The target is an anti-anti-sigma factor from Amycolatopsis.

Target sequence: MTALRAIWTTPDPRTLRGALSGDLDQVTGDDLLTELTAQLTPGLDDVRLDCGTLGHCDSYGLSILLMIARRVRASGANLHLDERPPELERLLHQTRTLDFLTARAPAE

Starting nanobody (numbered sequentially, not by an antibody scheme): EVQLLESGGGEVQPGGSLRLSCAASGFTVRTSILSWYRQAPGKQREWVSIIFLDDITTYAESVKGRFTISRDNAKNTLYLQMSSLRAEDTAVYYCARGPPSARNIFSEKSQYWGQGTLVTVKP

Folding the sequences together gives this model.
């Protein structure tokens, strides 16, 4: 299945979690960005994307993840990409994007 | 028809500078993810730099701090400004639309390539 689904939960008052399944690409990426943005609330410390069942991620999908990271950081929270599949890990390493994606929000 | 045309290559002394250009047609540079790659003689093509939709840029470790990727949306053109050039930077440089995917970082199915421009850094 190529359609992307995200299941949003709040495991505690300062954490937003999204469990991702399906493909992250030009067809699905804009909807993910929109959904995540709608879930962001003031006071979150952490946004956790569980990537364990994420399928294909192409360059558009990666650009969406970078935009998500920027928005999460601007809200004062930290983004985490949990359970990254090996293919995603390789893409992030080869493009040098992992540090940007997981950078902590500035303290001051 | 999507087309990419690199230019600006040439011979340069070590420590010198060059600016490569990639003229794009058939698509809009502003709304695209664009990359530079290079291929040295006898080696596989390697990724050099990428510019994402939100103008976030990343670089291969070997060029970080020396190369700058940018784009001019009015001219629909991608650039690579190279400085502090070294002999190991000698390669044919290619621009590409669409960075590597998780399944195949060099897949032609997800990327369009230019014809390349040769950069030679004299020993």
């Amino acid at each position: 299945m190529t359609a992307l689904r995200a299941i949003w939960t709040t495991p505690d008052p300062r954490t937003l979690r999204g469990a991702l399944s399906g493909d992250l690409d030009q067809v699905t990426g804009d909807d993910l960005l929109t959904e995540l943005t709608a879930q962001l609330t003031p006071g979150l410390d952490d946004v956790r994307l569980d990537c364990g069942t994420l399928g294909h991620c192409d360059s558009y999908g990666l650009s969406i993840l970078l935009m998500i990271a920027r928005r999460v950081r601007a809200s004062g929270a930290n983004l985490h990409l949990d359970e990254r599949p090996p293919e995603l890990e390789r893409l992030l390493h080869q493009t040098r994007t992992l540090d940007f994606l997981t950078a902590r929000a500035p303290a001051e | 028809e999507v087309q990419l045309l690199e230019s600006g290559g040439g011979e340069v002394q070590p420590g010198g500078s060059l600016r490569l250009s990639c003229a794009a047609s058939g698509f809009t540079v502003r709304t695209s993810i664009l990359s530079w790659y290079r291929q040295a003689p006898g080696k596989q093509r390697e990724w050099v730099s990428i510019i994402f939709l939100d103008d976030i840029t990343t670089y291969a470790e070997s060029v970080k701090g020396r190369f700058t990727i940018s784009r001019d949306n009015a001219k629909n053109t991608l650039y690579l400004q190279m400085s502090s050039l070294r002999a190991e930077d000698t390669a044919v440089y290619y621009c590409a639309r669409g960075p590597p995917s998780a399944r195949n970082i060099f897949s032609e199915k997800s990327q369009y390539w230019g014809q390349g421009t040769l950069v030679t850094v004299k020993p």

The structures and binding effects below are a prediction model's plausible guesses, not measurements.

Round 1 changes binder Ile33 to Ser in CDR1 and Arg103 to Tyr in CDR3. For this variant, the predicted strength of binding shrinks. Ile33 rests against target Ser59 and Tyr60, and serine trades that packing for a hydrogen bond to target Ser63. Arg103 packs and hydrogen bonds with target His56, whereas tyrosine lies against target Glu87. Either trade could be the costly one. The starting design remains the current lead.

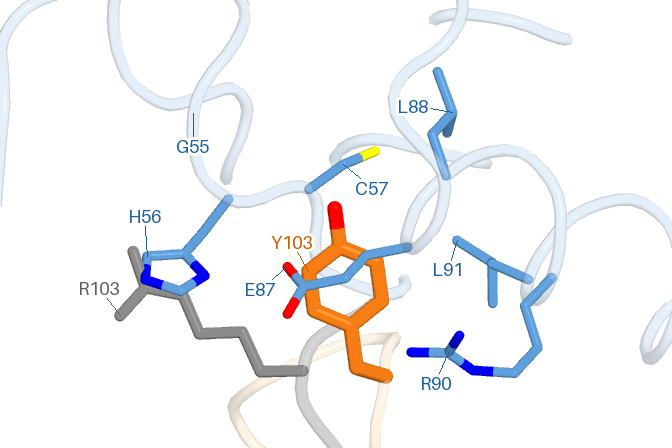
Arg103 to Tyr, with the old side chain gray, the new one orange, and target residues including His56 and Glu87 blue. Throughout, dashed lines are the polar contacts of just the one model drawn; the discussion ignores those that don't recur across predictions.

Round 2 pairs Leu53 to Val with Ile56 to Trp in the binder's CDR2, which is predicted to be very unfavorable for binding. Leu53 normally covers target Tyr60, Ser63 and Met67, while Ile56 sits against target Leu66, Arg70 and Phe100. The variant cannot be placed reliably, so its contacts are unknown. Valine may be too short, tryptophan too bulky, or both.

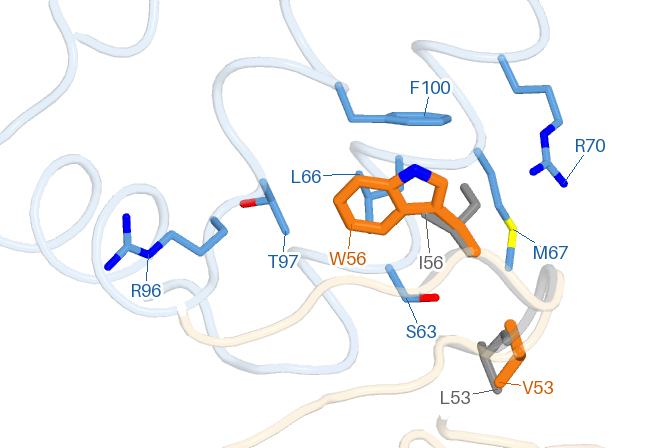
Leu53 to Val and Ile56 to Trp, laid onto the earlier pose near target Ser63, Leu66, Met67, Arg70 and Phe100.

In round 3, the variant with binder Ile56 to Asn and Arg103 to Tyr looks, in the prediction, like a much worse binder than the current lead. Again there is no trustworthy pose. Asparagine would put a polar amide against the greasy target Leu66 and Phe100, which is a plausible problem, but losing the arginine that meets target His56 may contribute too.

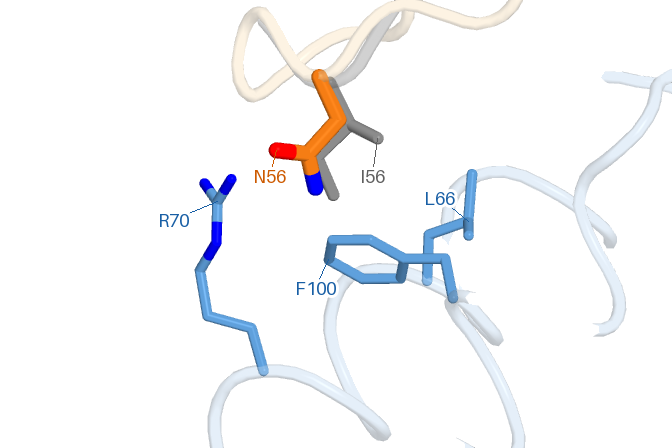
Ile56 to Asn, laid onto the earlier pose beside target Leu66, Arg70 and Phe100.

Round 4 combines Gly98 to Ile and Pro100 to Arg in the binder's CDR3, and this makes predicted binding stronger. Position 98 only grazes target Ser59, before and after. Pro100 has little contact either, but Arg100 packs against target Tyr60 and makes backbone-to-backbone hydrogen bonds with target Ser59 and Tyr60. Proline has no backbone NH to donate, so replacing it plausibly helps the loop pair up here.

Elsewhere, binder Pro99 gains a backbone hydrogen bond to target Ser59 and binder Ile50 reaches target Thr95, while binder Leu53 loses its hydrogen bond to target Ser63. This round alone cannot divide the credit between the two changes. Both go forward in the current lead.

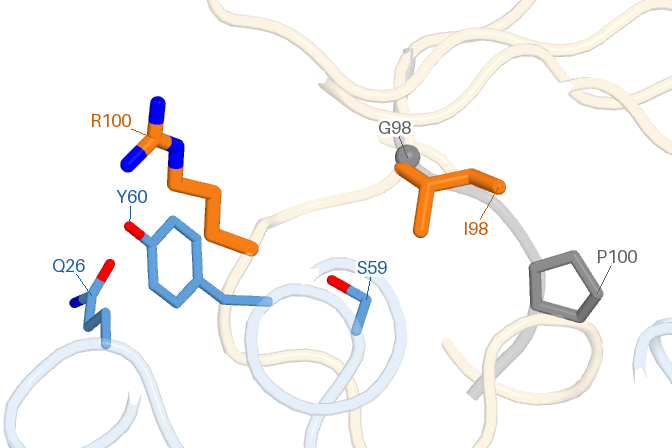
Gly98 to Ile and Pro100 to Arg near target Gln26, Ser59 and Tyr60, with the old binder laid onto the new pose.

A quick pass on round 5, binder Phe52 to Tyr with Ala102 to His: it seems to hurt predicted binding badly, and no reliable pose emerges. In the current lead, Phe52 sits among target Leu62, Leu66 and Thr97, and Ala102 pairs its backbone with that of target Ser59. Burying a tyrosine hydroxyl beside leucines could be expensive, though the histidine cannot be ruled out.

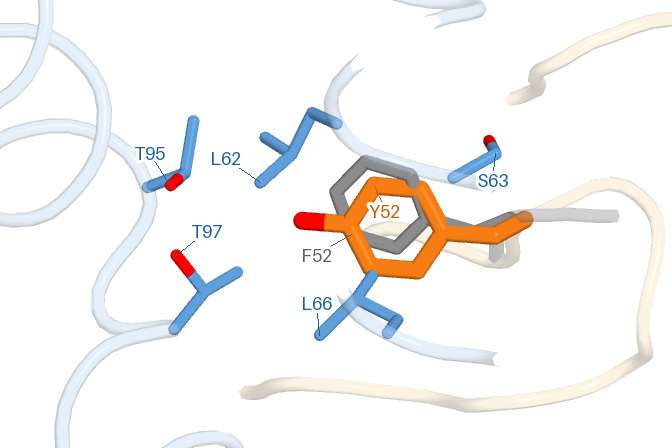
Phe52 to Tyr, laid onto the earlier pose among target Leu62, Ser63, Leu66, Thr95 and Thr97.

Round 6 changes only binder Ile56 to Asp, and the computed strength of binding shrinks sharply. The isoleucine contacts target Leu66, Met67, Arg70 and Phe100, while the aspartate variant has no dependable placement. You might expect an acid to suit that arginine, but the patch is mostly nonpolar. Losing hydrophobic packing and stripping water from a carboxylate probably outweigh any charge attraction.

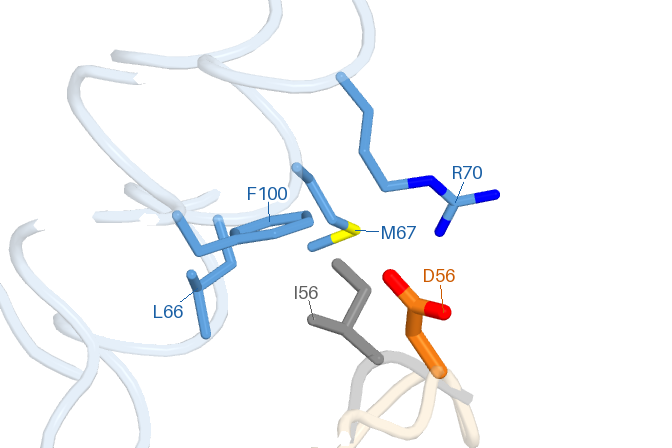
Ile56 to Asp beside target Leu66, Met67, Arg70 and Phe100.

Round 7, binder Ala102 to Gly plus Arg103 to Ser, is predicted to be roughly neutral for binding. The arginine's contacts with target His56 and Asp58 go, and Gly102 only brushes those residues. The backbone hydrogen bond to target Ser59 passes from binder position 102 to 103.

Binder Pro99 and Arg100 each lose a hydrogen bond to target Ser59, while binder Phe52 and Leu53 regain contacts with target Ser63. These shifts may offset one another, and Arg103 does not look essential. Neither change is kept.

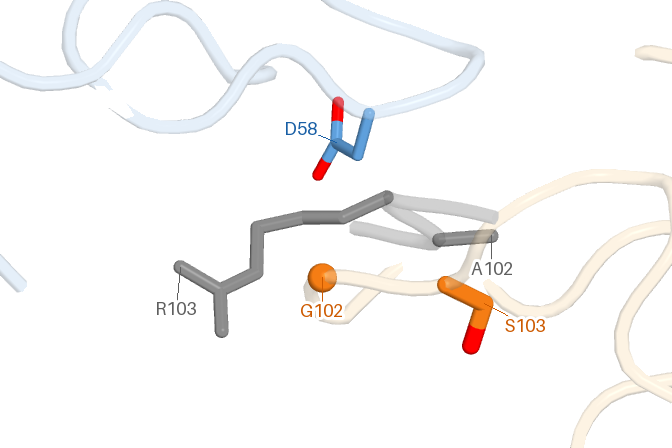
Ala102 to Gly and Arg103 to Ser near target Asp58, with the old binder laid onto the new pose.

In round 8, Asp54 to Glu in the binder's CDR2 makes modelled binding stronger. Aspartate already packs against target Met67 and holds target Arg70 through a salt bridge and a backbone hydrogen bond. Glutamate keeps all of that and adds a salt bridge to target Arg71, presumably because its extra methylene lets it reach both arginines. Binder Phe52 and Leu53 also recover their contacts with target Ser63. Glu54 joins the current lead.

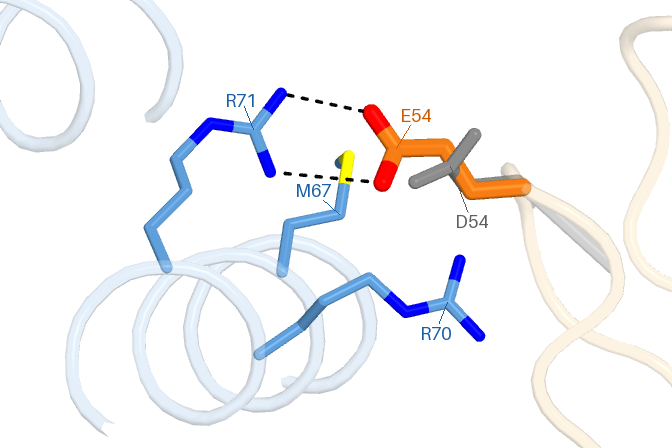
Asp54 to Glu with target Met67, Arg70 and Arg71.

Round 9 reverts binder Ile98 to Gly, which on a quick pass seems to hurt predicted binding. Ile98 hardly meets target Ser59 and glycine has no steady contact, so little is lost directly. However, binder Arg100 loses its backbone hydrogen bonds to target Ser59 and Tyr60. My reading is that the beta-branched isoleucine holds CDR3 in a useful shape that flexible glycine does not maintain. Ile98 stays.

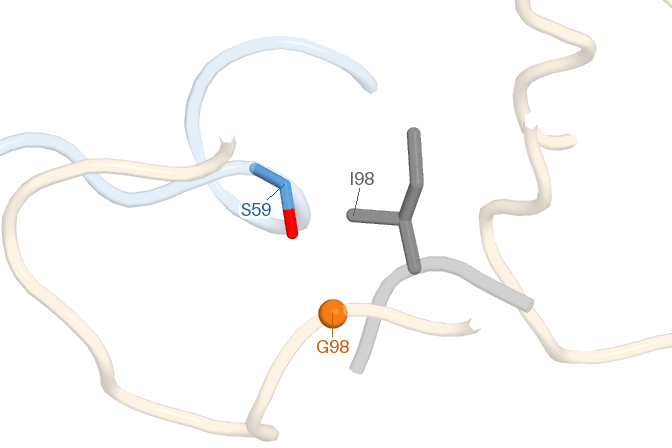
Ile98 to Gly near target Ser59.

Round 10 changes binder Glu54 to Leu and Thr58 to Ser, and the expected strength of binding shrinks a great deal. Leucine keeps the packing with target Met67 and the backbone hydrogen bond to target Arg70, but cannot form the salt bridges to Arg70 and Arg71. Serine still hydrogen bonds to the target backbone at Thr95 and adds Arg96, but gives up threonine's packing against target Thr97.

Some hydrogen bonds to target Ser59 and Ser63 also disappear, and a new salt bridge from binder Arg103 to target Glu87 evidently does not compensate. The lost charge is a natural suspect, though neither change is isolated.

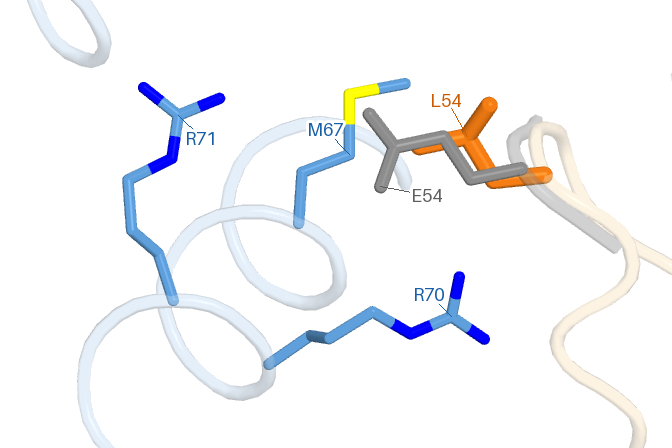
Glu54 to Leu with target Met67, Arg70 and Arg71.

In round 11, binder Ser101 to Tyr is computed to be about neutral for binding. Serine just skims target Asp58 and Ser59, and the much larger tyrosine adds only a glancing contact with target Gln26. The ring apparently finds nowhere to bury itself, and the current lead keeps its serine.

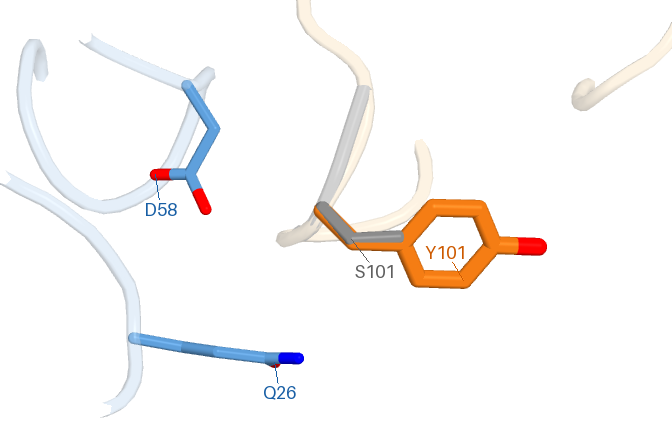
Ser101 to Tyr near target Gln26 and Asp58.

The round 12 variant, binder Ala102 to His with Phe106 to Ser, looks like a worse binder than the current lead in the model. His102 retains the backbone pairing with target Ser59 and adds another hydrogen bond there, while binder Pro99 and Arg100 each lose one. Phe106 lies against target Gln94 and Thr95, whereas serine scarcely reaches Gln94. The cost could come from losing that aromatic cover or from rearranging the loop.

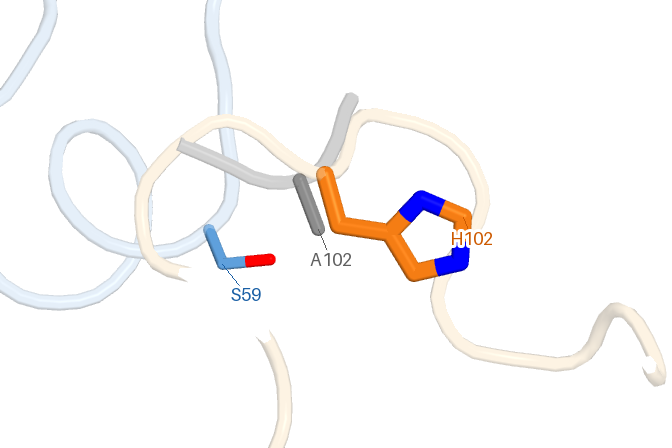
Ala102 to His beside target Ser59.

In round 13, binder Phe52 to Val with Ala102 to Lys makes predicted binding much weaker, leaving no pose worth interpreting. Valine is hydrophobic but probably too small to replace a ring spanning target Leu62, Ser63, Leu66 and Thr97. As in round 5, the accompanying change at binder position 102 prevents a clean assignment.

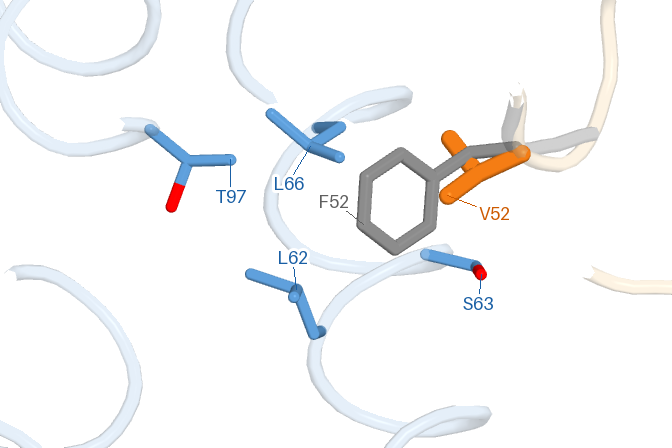
Phe52 to Val among target Leu62, Ser63, Leu66 and Thr97.

A quick pass on round 14, binder Ile56 to Val: it seems to hurt computed binding. Valine still meets target Leu66, Arg70 and Phe100, but with one carbon fewer it no longer reaches Met67. The penalty is milder than for aspartate, suggesting that this site needs a nonpolar side chain first and a good fit in size second.

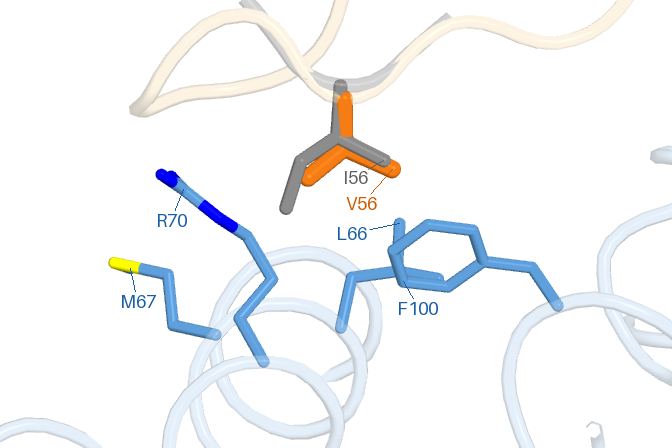
Ile56 to Val beside target Leu66, Met67, Arg70 and Phe100.

For the round 15 variant, binder Glu54 to Ile with Arg100 to His, the predicted strength of binding shrinks. Isoleucine packs against target Met67 and Arg70 but forfeits the salt bridges, and binder Phe52 and Leu53 lose contacts with target Ser63. Histidine preserves most of what Arg100 does, including the backbone pairing with target Ser59 and Tyr60, and adds a hydrogen bond to target Gln26. That points toward position 54 as the cause without proving it.

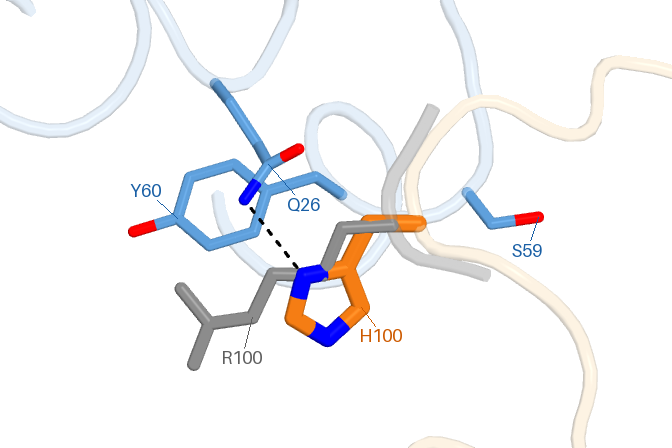
Arg100 to His with target Gln26, Ser59 and Tyr60.

Round 16, binder Phe52 to Thr alone, is predicted to be strongly unfavorable for binding. Threonine touches target Ser63 and Leu66 but falls short of Leu62 and Thr97, and binder Ile105 comes away from target Ser59. With no second change involved, this is the clearest evidence that the phenyl ring matters, probably because it fills the space between target helices with nonpolar bulk.

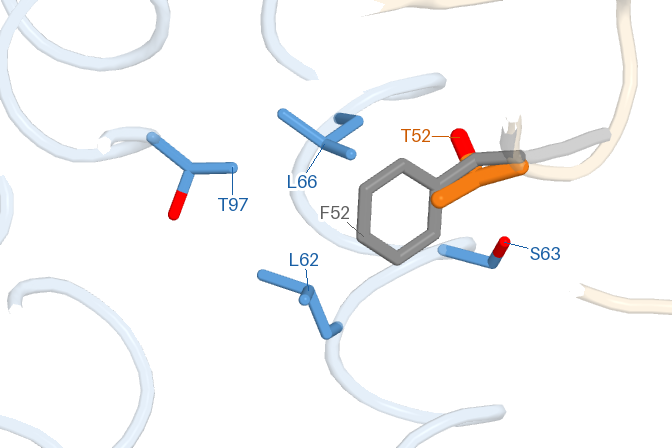
Phe52 to Thr among target Leu62, Ser63, Leu66 and Thr97.

In round 17, the binder's Arg100 to Gly variant looks, as modelled, like neither a better nor a worse binder than the current lead. Packing against target Gln26 and Tyr60 disappears, yet the backbone pairing with target Ser59 and Tyr60 survives. Binder Arg103 also gains a salt bridge to target Glu87, which may offset some loss. Position 100 seems to contribute mainly through its backbone. The change is not kept.

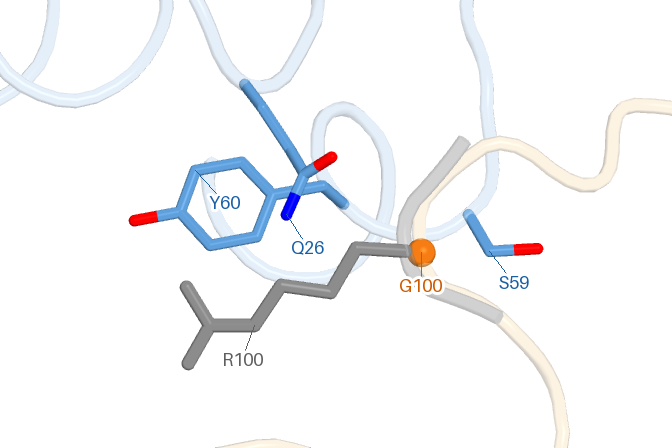
Arg100 to Gly with target Gln26, Ser59 and Tyr60.

The best design overall is the one from round 8, carrying Asp54 to Glu, Gly98 to Ile and Pro100 to Arg. It is predicted to bind far better than the start, with a confidently modelled interface.

Final sequence: EVQLLESGGGEVQPGGSLRLSCAASGFTVRTSILSWYRQAPGKQREWVSIIFLEDITTYAESVKGRFTISRDNAKNTLYLQMSSLRAEDTAVYYCARIPRSARNIFSEKSQYWGQGTLVTVKP

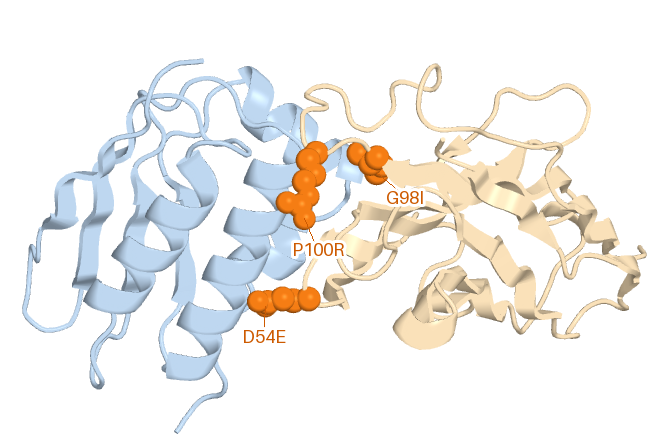
The final complex, with the target pale blue, the binder pale orange, and side chains that differ from the start as orange spheres.

For this target, the predictions favor a closely fitted hydrophobic CDR2 against the helix bearing target Leu62, Leu66 and Met67. Keep Phe at binder position 52 and Ile at 56, where smaller or more polar replacements fare poorly. Binder Leu53 and Thr58 are sensible to retain too, although neither is tested alone. At binder position 54, the preference is for an acid long enough to reach both target Arg70 and Arg71: Glu beats Asp, and both variants with a hydrophobic residue there lose ground, albeit alongside other changes.

In CDR3, the predictions favor a backbone that can hydrogen bond with target Ser59 and Tyr60. That means Ile rather than Gly at binder position 98, and probably avoiding Pro at 100. Binder Phe106 may add useful packing against target Gln94 and Thr95. The binder side chains at 100, 101 and 103 have some latitude, while every variant with a large residue at 102 or Tyr at 103 does worse, always with a second change that could be responsible. Above all, the predictions argue against giving up the nonpolar fit at binder positions 52 and 56.